Biochemist: The target is an ATP-cone domain-containing protein from the Microgenomates group, possibly just one domain of it, and the binder is an antibody Fv.

Target: MDLQVQKKDGTLQPFDRSKISAGVMRSGAGIEEAENVTGQVETWAQGAAQNGVVGATELRAKVLEVLKTVNPTAGTAFESYQKPVVEPVEPESQPQV

Starting design: VH: QVQLVQSGAEVKKPGSSVKVSCKASGYTYKRLIIHWVRQAPGQGLEWMGIIFASSSAAYYNQRFKGRVTITADESTSTAYMELSSLRSEDTAVYYCARLNRKIKVIDYWGQGTLVTVSS VL: DIVMTQTPLSLSVTPGQPASISCRSSQSLVYISGTNILHWYLQKPGQSPQLLIYKASNRASGVPDRFSGSGSGTDFTLKISRVEAEDVGVYYCMQNRAVPSTFGQGTKLEIK

This is the structural model for those sequences.
């Protein structure tokens, strides 16, 4: 699947499971839960994509929805870490964010 | 058939840095998830962090923030852990270990790399 | 961090006798669906750790059936029904429910 994520500025980046899992772990969830959340989000994104593209805002909202359902504490932390004004560069360029 | 081979032992002075390599063979590199764990002499195991090879996304144990950097090089199928500002307390065997993505648990460990920090 | 406490810290066993190791976590390790994110490793002398039991009760590939795991929530047990000489080493429980992953302090198993 050649799924793309469209950022707010209109640019496209490849869909990346590892970015989702790393972000979920940053919120305190362990790797097993992070991978389960990512799998659910990926399945949703494949169905929701328009011409192979899903919006970054919708993707983030889905991650949050799934995570809050299975781990409310991690979901709250996730919401705090990835505010709408996050720059295009992913937080992993800063090892702990 | 599947192997994680780490670089050899190192002796370092306090204040310097060390970079340990972990070469994967027999794996599809882009699917690798590598943990780093250390063990001080006579002590237990301490989780340092994780890297997702496909994106080079990494997450660190906050205890090591600012001193540890975990990276990966797709062209050589190699992960790296670099620890800076070394102290004598950093003397340990450093392991890389893979996550088995089917059962979602660490199931295979590299041979370990002894790093000795002495003045 | 989730603190993992093992008891006993050392164990001396006559070959052929059973052994039991306890692991207690400071927080529940239960995930949705009732799965416990608790794993057991053996580190034999001079070797890297090896996986024995994952998700509280599942034996890893190649692990003899004399090893079994049980427990739920915060209390977990590793049992060896008949200890053999090759079982010597340090046993660690590990949680992967929350970040950072943490290990118990280890239980050293020796042969009497």
């Amino acid at each position: 699947m050649d799924l793309q994520v469209q950022k707010k500025d209109g640019t496209l980046q490849p869909f990346d499971r590892s970015k989702i899992s790393a972000g979920v772990m940053r919120s305190g969830a362990g790797i097993e839960e992070a991978e389960n959340v990512t799998g659910q989000v990926e399945t949703w994104a494949q169905g929701a994509a328009q011409n192979g593209v899903v919006g970054a805002t919708e993707l983030r909202a889905k991650v949050l929805e799934v995570l809050k359902t299975v781990n409310p504490t991690a979901g709250t932390a996730f919401e705090s870490y990835q505010k709408p004004v996050v720059e295009p560069v992913e937080p992993e360029s800063q090892p702990q964010v | 058939q599947v192997q994680l081979v780490q670089s050899g032992a190192e002796v370092k002075k306090p204040g310097s840095s060390v970079k340990v390599s972990c070469k994967a063979s027999g794996y599809t590199y882009k699917r690798l998830i590598i943990h780093w764990v250390r063990q001080a002499p006579g002590q237990g195991l301490e989780w340092m962090g994780i890297i997702f090879a496909s994106s080079s996304a990494a997450y660190y144990n906050q205890r090591f923030k600012g001193r540890v950097t975990i990276t990966a090089d797709e062209s050589t199928s190699t992960a790296y852990m670099e620890l800076s500002s070394l102290r004598s307390e950093d003397t340990a065997v450093y392991y890389c270990a893979r996550l088995n993505r089917k059962i979602k648990v660490i199931d295979y460990w590299g041979q370990g790399t002894l790093v000795t920090v002495s003045s | 961090d989730i603190v993992m406490t093992q008891t006993p810290l050392s164990l001396s066993v006559t070959p052929g006798q059973p052994a039991s190791i306890s692991c207690r976590s400071s927080q529940s390790l239960v995930y949705i669906s009732g799965t416990n994110i608790l794993h057991w490793y053996l580190q034999k002398p001079g070797q890297s750790p090896q996986l024995l039991i994952y998700k509280a009760s599942n034996r890893a590939s190649g692990v003899p059936d004399r090893f079994s795991g049980s427990g739920s929530g915060t209390d977990f047990t590793l049992k060896i029904s008949r200890v053999e000489a090759e079982d010597v080493g340090v046993y660690y429980c590990m949680q992967n429910r929350a970040v950072p992953s943490t290990f118990g302090q280890g239980t050293k198993l020796e042969i009497k």

Where does the antibody sit?

Structural biologist: On a largely helical surface, where target M25 and I31 offer a hydrophobic patch beside the acidic E32, E33 and E35, and a loop exposes backbone at G28 and G30. None of these binders has been made or assayed, so structures and binding effects alike are predictions.

Numbering is sequential along each chain. Antibody residues are marked heavy or light, and unmarked ones belong to the target. Each mutant is compared with the template, the best design so far.

Biochemist: What does heavy F52Y do?

Structural biologist: It is expected to hurt. Heavy F52, in CDR-H2, lies against S18, S21, A22, M25 and I31. The mutant has no reliable modelled placement, so I can only infer that tyrosine's hydroxyl fits this partly hydrophobic spot poorly.

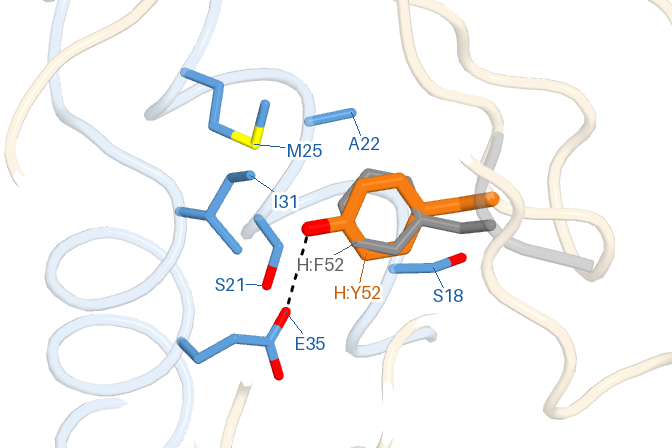
Heavy F52Y beside target S18, S21, A22, M25, I31 and E35, with the old side chain gray, the new one orange and target residues blue. Here and below, any dashes link polar atoms that lie close in one sampled model; the text follows the consensus of the predictions, so the two can differ.

Biochemist: And heavy S55D + heavy L99N?

Structural biologist: That pair comes out behind in the prediction. Heavy S55 grazes D16 and S18, while heavy L99 rests on I31. The new contacts are uncertain. Either an acid near D16 or a polar amide against I31 could be responsible.

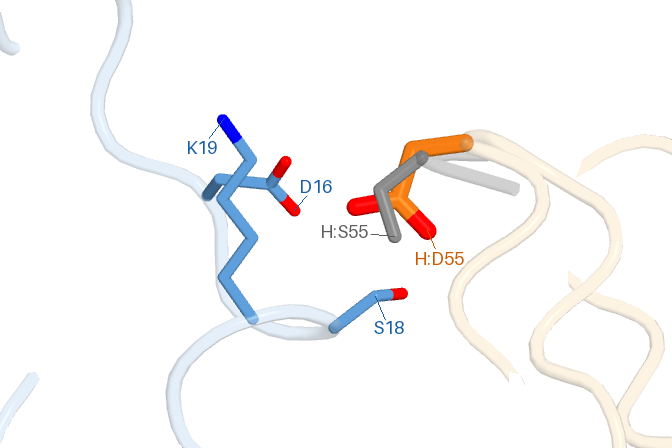
Heavy S55D with target D16, S18 and K19.

Biochemist: How about heavy F52V?

Structural biologist: It is expected to be a weaker binder. Valine stays hydrophobic but probably cannot span the surface from S18 to I31 as the ring does. Its own contacts remain unresolved.

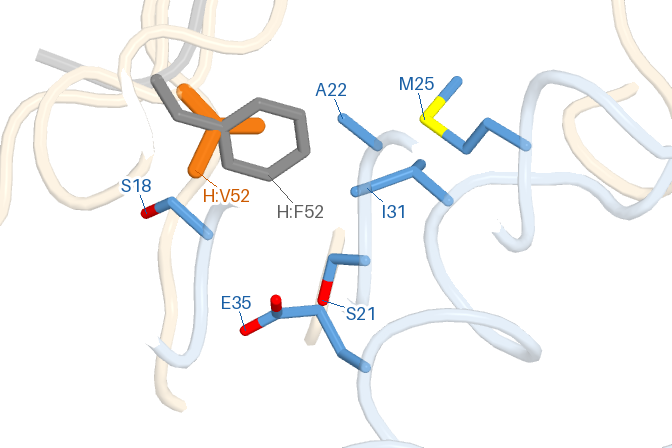
Heavy F52V laid onto the template's pose, near target S18, A22, M25 and I31.

Biochemist: What happens with heavy S55K + light K55N?

Structural biologist: The calculation disfavors it. Light K55 forms a salt bridge with E32 that asparagine cannot reproduce, and the heavy swap puts a long cation where serine just brushes D16 and S18. Without a dependable model of this complex, or either swap alone, I cannot divide the blame.

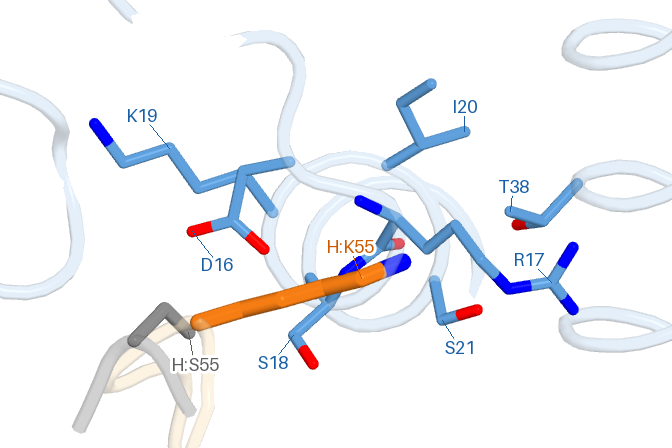
Heavy S55K overlaid on the template's pose, near target D16, R17 and S18.

Biochemist: And heavy F52Y + heavy R101Q?

Structural biologist: This mutant is expected to bind more weakly, and its placement is unclear. Heavy R101 pairs with E35 but also sits near the positive R17, so glutamine would remove both an attraction and a repulsion. The tyrosine is already disfavored alone, leaving glutamine's own effect unknown.

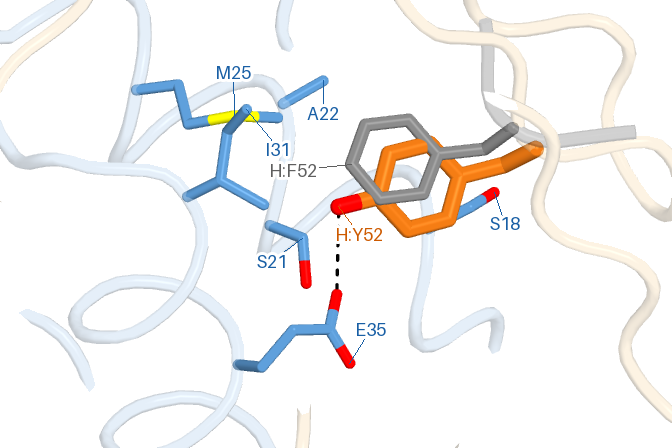
Heavy F52Y with target S18, M25, I31 and E35.

Biochemist: What about heavy I33R, in CDR-H1?

Structural biologist: It comes out behind in the prediction. Heavy I33 only skims E35. Arginine could in principle pair with that acid, but no trustworthy arrangement emerges, and the contacts do not explain the loss.

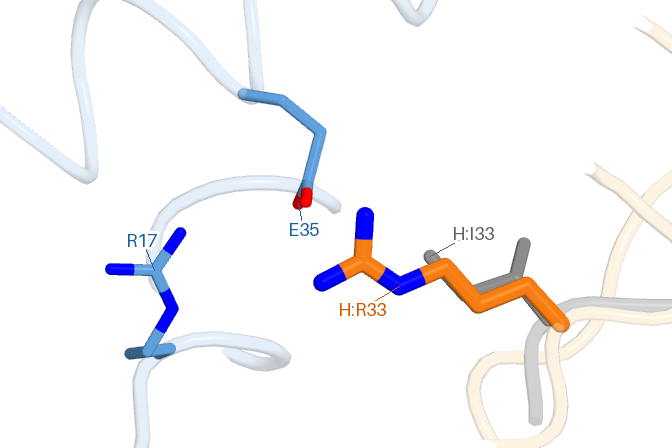
Heavy I33R placed on the template's pose, with target R17 and E35.

Biochemist: And light I37K, in CDR-L1?

Structural biologist: That swap is expected to hurt. Light I37 leans on E32, and the lysine's position is uncertain. Light K55 already pairs with that glutamate, so another positive charge may crowd it.

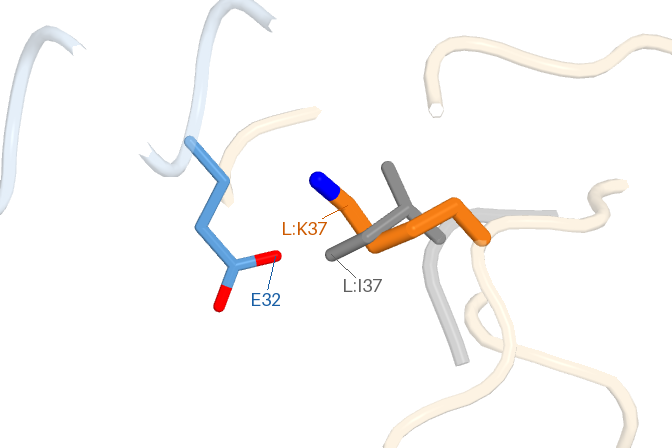
Light I37K beside target E32.

Biochemist: How does light V99L fare?

Structural biologist: It is disfavored by the calculation. Light V99, in CDR-L3, nestles against M25 and G28 and makes a backbone-to-backbone hydrogen bond with G28. The longer leucine may disturb that close approach, though the mutant's geometry is unsettled.

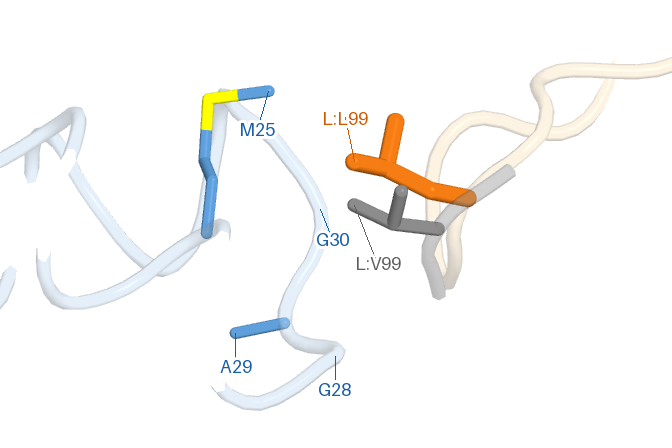
Light V99L with target M25, G28, A29 and G30.

Biochemist: What does heavy I33N give?

Structural biologist: An expected weaker binder, with no clear docking arrangement. Isoleucine's faint contact with E35 hardly explains that. Since arginine also loses here, the hydrophobic side chain may support the antibody's own loops.

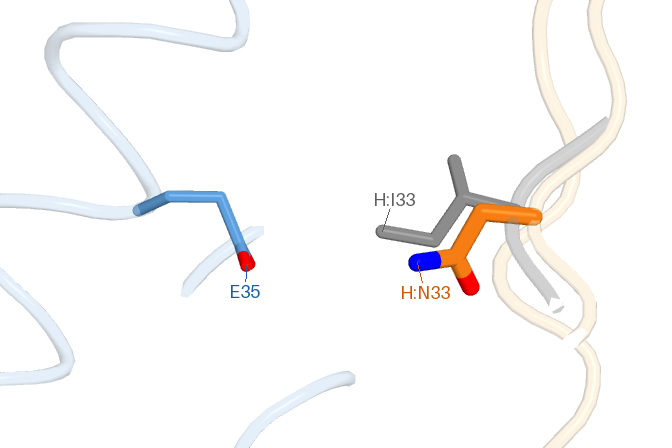
Heavy I33N superimposed on the template's pose, near target E35.

Biochemist: And heavy L99I + light N96V?

Structural biologist: Together they come out behind in the prediction. Heavy L99 meets I31, and light N96 lightly touches G30, I31 and E32. Both replacements branch close to the backbone, which might fit badly around I31, but their contacts are undetermined and neither swap is isolated.

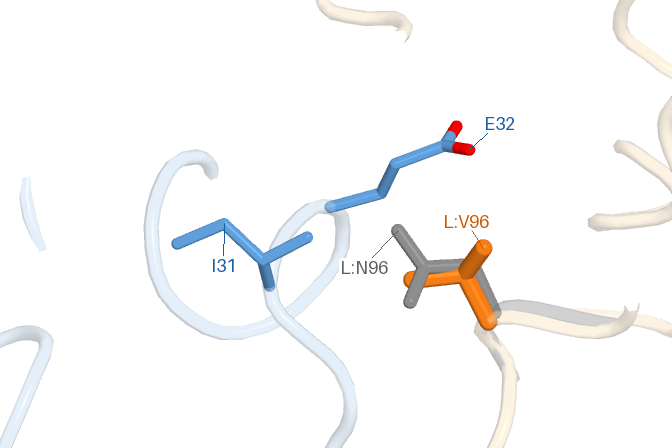
Light N96V laid onto the template's pose, with target I31 and E32.

Biochemist: What about heavy F52W?

Structural biologist: It is expected to be a much stronger binder. Tryptophan keeps the packing against S18, S21, A22, M25 and I31 and adds a hydrogen bond to E35. Nearby, heavy S55 gains one to S18. The indole seems to suit this boundary between greasy and acidic surface, offering a broad ring and a donor placed differently from tyrosine's. This mutant becomes the template.

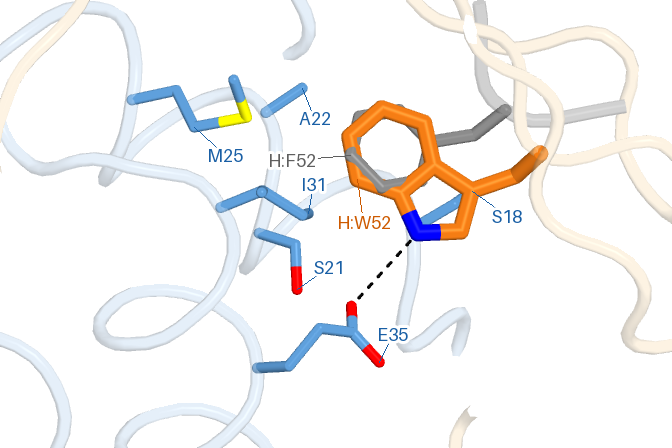
Heavy F52W with target S18, S21, A22, M25, I31 and E35.

Biochemist: How does heavy I50H do on that template?

Structural biologist: It comes out far behind in the prediction. Heavy I50 covers M25 and I31, and with histidine the complex cannot be placed reliably. A flat, polar ring probably matches these hydrophobic side chains poorly.

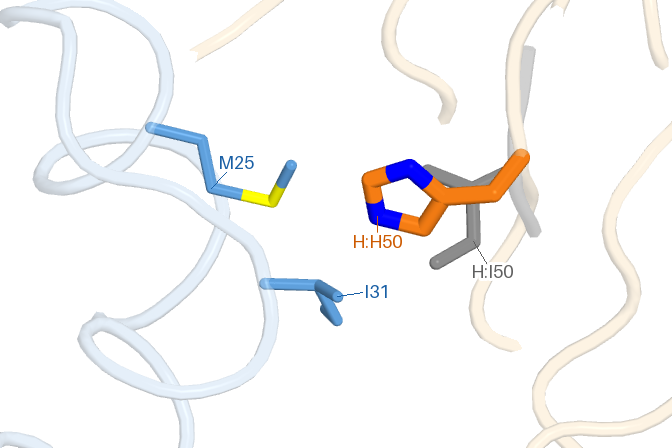
Heavy I50H beside target M25 and I31.

Biochemist: And light H39N?

Structural biologist: It is expected to hurt. Light H39 hydrogen-bonds to E32, whereas asparagine makes no lasting target contact. Light N96 also loses its hydrogen bond and packing with E32, although light K55 regains a salt bridge there. That trade around the glutamate appears unfavorable overall.

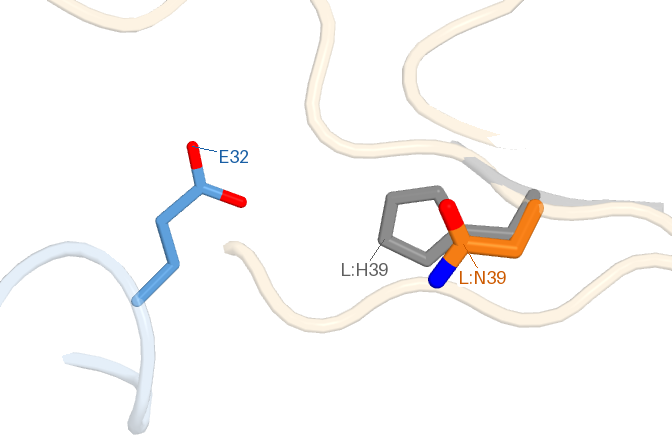
Light H39N with target E32.

Biochemist: What happens with heavy K104Y, in CDR-H3?

Structural biologist: The calculation strongly favors it. Lysine lies along E32, E35 and N36 and hydrogen-bonds to N36; tyrosine keeps only the packing with E32 and E35. Elsewhere, heavy A57 meets S18, heavy A58 gains a backbone hydrogen bond to S93, and light Y31 picks up E32 while leaving V70. Light I37 loses its packing against E32, and light H39 its hydrogen bond.

Perhaps the ring covers the glutamates' carbon stems better and lets the interface resettle, though no single contact explains the gain. The swap joins heavy F52W in the template.

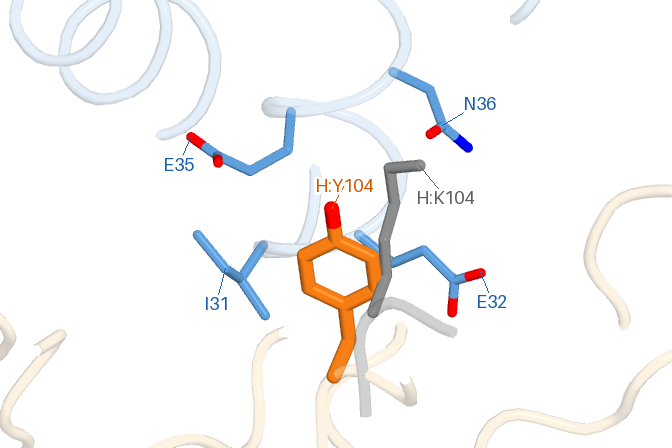
Heavy K104Y with target I31, E32, E35 and N36.

Biochemist: And light I37L + light V99S?

Structural biologist: The pair is expected to help. Leucine only grazes E32, as isoleucine does in this template. Serine keeps valine's contacts with M25 and G28, including the backbone hydrogen bond, and framework residue heavy W47 now reaches M25. A smaller side chain by the target loop may allow a closer fit, consistent with light V99L losing, but neither swap can take the credit alone. Both are carried forward.

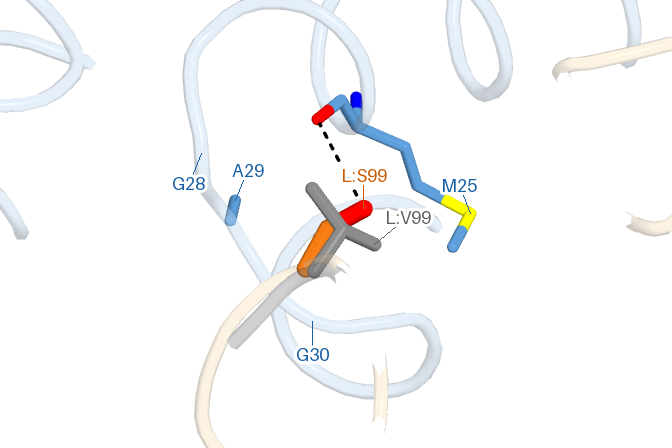
Light V99S with target M25, G28, A29 and G30.

Biochemist: What does heavy S56G do?

Structural biologist: It comes out about level in the prediction. Serine has no persistent target contact, and glycine merely brushes S93, so little seems to depend on this side chain. The template keeps serine.

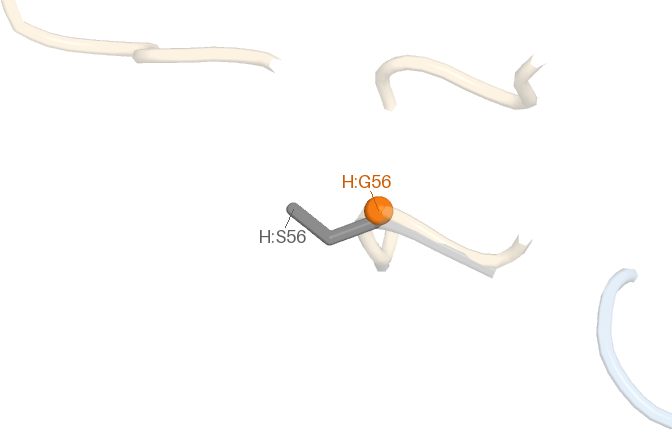
Heavy S56G, with no target residue close enough to be drawn.

Biochemist: How about heavy W52S + light K55E?

Structural biologist: That is expected to be a far weaker binder, with no credible bound arrangement. Serine removes the ring that spans S18 through I31 and hydrogen-bonds to E35. Glutamate replaces the salt-bridge partner of E32 with a like charge. Both plausibly cost something, in unknown shares.

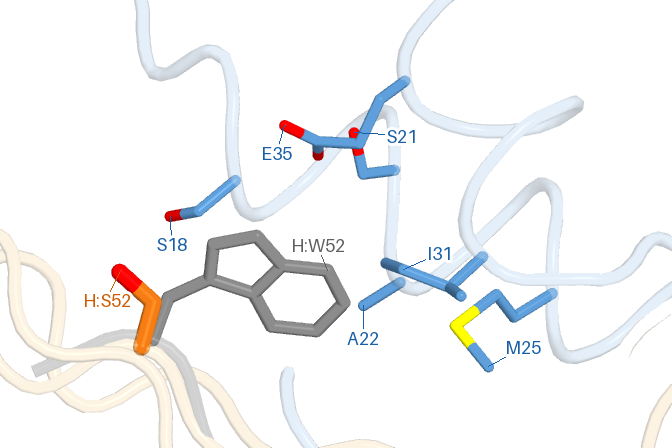
Heavy W52S overlaid on the template's pose, near target S18, M25, I31 and E35.

Biochemist: And heavy S55D by itself?

Structural biologist: The calculation finds it roughly neutral, so the template stays. Serine hydrogen-bonds to D16 and S18; aspartate keeps the S18 bond but brings its charge near D16. This tolerance points toward heavy L99N as the trouble in the earlier pair, although the template has changed since.

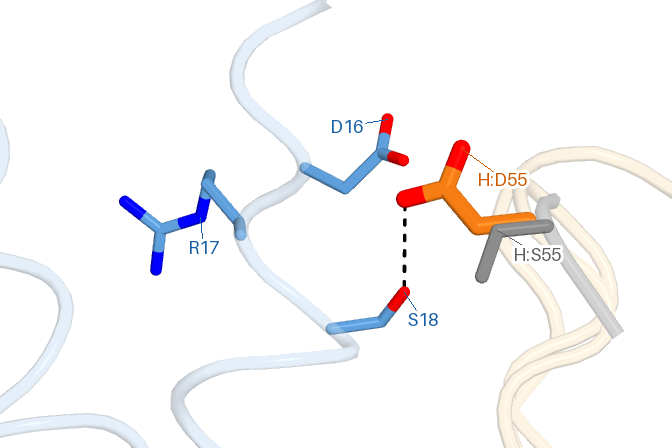
Heavy S55D with target D16, R17 and S18.

Biochemist: Which design is best overall?

Structural biologist: The one carrying heavy F52W + heavy K104Y + light I37L + light V99S. It is expected to be a much stronger binder than the start, and its interface is modelled with confidence.

Its sequence: VH: QVQLVQSGAEVKKPGSSVKVSCKASGYTYKRLIIHWVRQAPGQGLEWMGIIWASSSAAYYNQRFKGRVTITADESTSTAYMELSSLRSEDTAVYYCARLNRKIYVIDYWGQGTLVTVSS VL: DIVMTQTPLSLSVTPGQPASISCRSSQSLVYISGTNLLHWYLQKPGQSPQLLIYKASNRASGVPDRFSGSGSGTDFTLKISRVEAEDVGVYYCMQNRASPSTFGQGTKLEIK

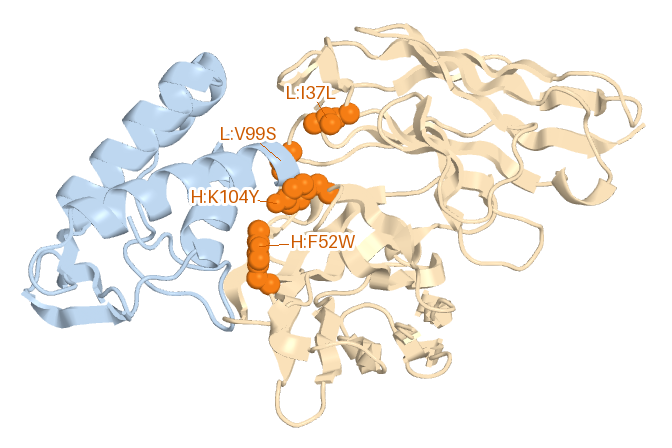
The whole final complex, with the target pale blue, the binder pale orange and side chains that differ from the start as orange spheres.

Biochemist: So what does this target want from a binder?

Structural biologist: The predictions favor hydrophobic cover over M25 and I31, supplied by heavy W47, heavy I50, heavy W52, heavy Y59 and heavy L99. Tryptophan is the preferred residue at heavy 52, where it both packs and hydrogen-bonds to E35.

Along the acidic stretch, the favored design pairs light K55 with E32, light R97 with E33 and heavy R101 with E35. More positive charge is not automatically better, since tyrosine beats lysine at heavy 104. At the target loop, light R97 and light S99 bond backbone to backbone with G30 and G28, and a small residue seems to suit light 99, though serine is favored only in a pair with light I37L. Heavy 55 tolerates aspartate, and heavy 56 glycine.

The predictions argue against tyrosine or small residues at heavy 52, histidine at heavy 50, and arginine or asparagine at heavy 33. They also disfavor leucine at light 99, lysine at light 37 and asparagine at light 39. On the less direct evidence of paired swaps, they favor keeping heavy L99 against I31 and light K55 beside E32.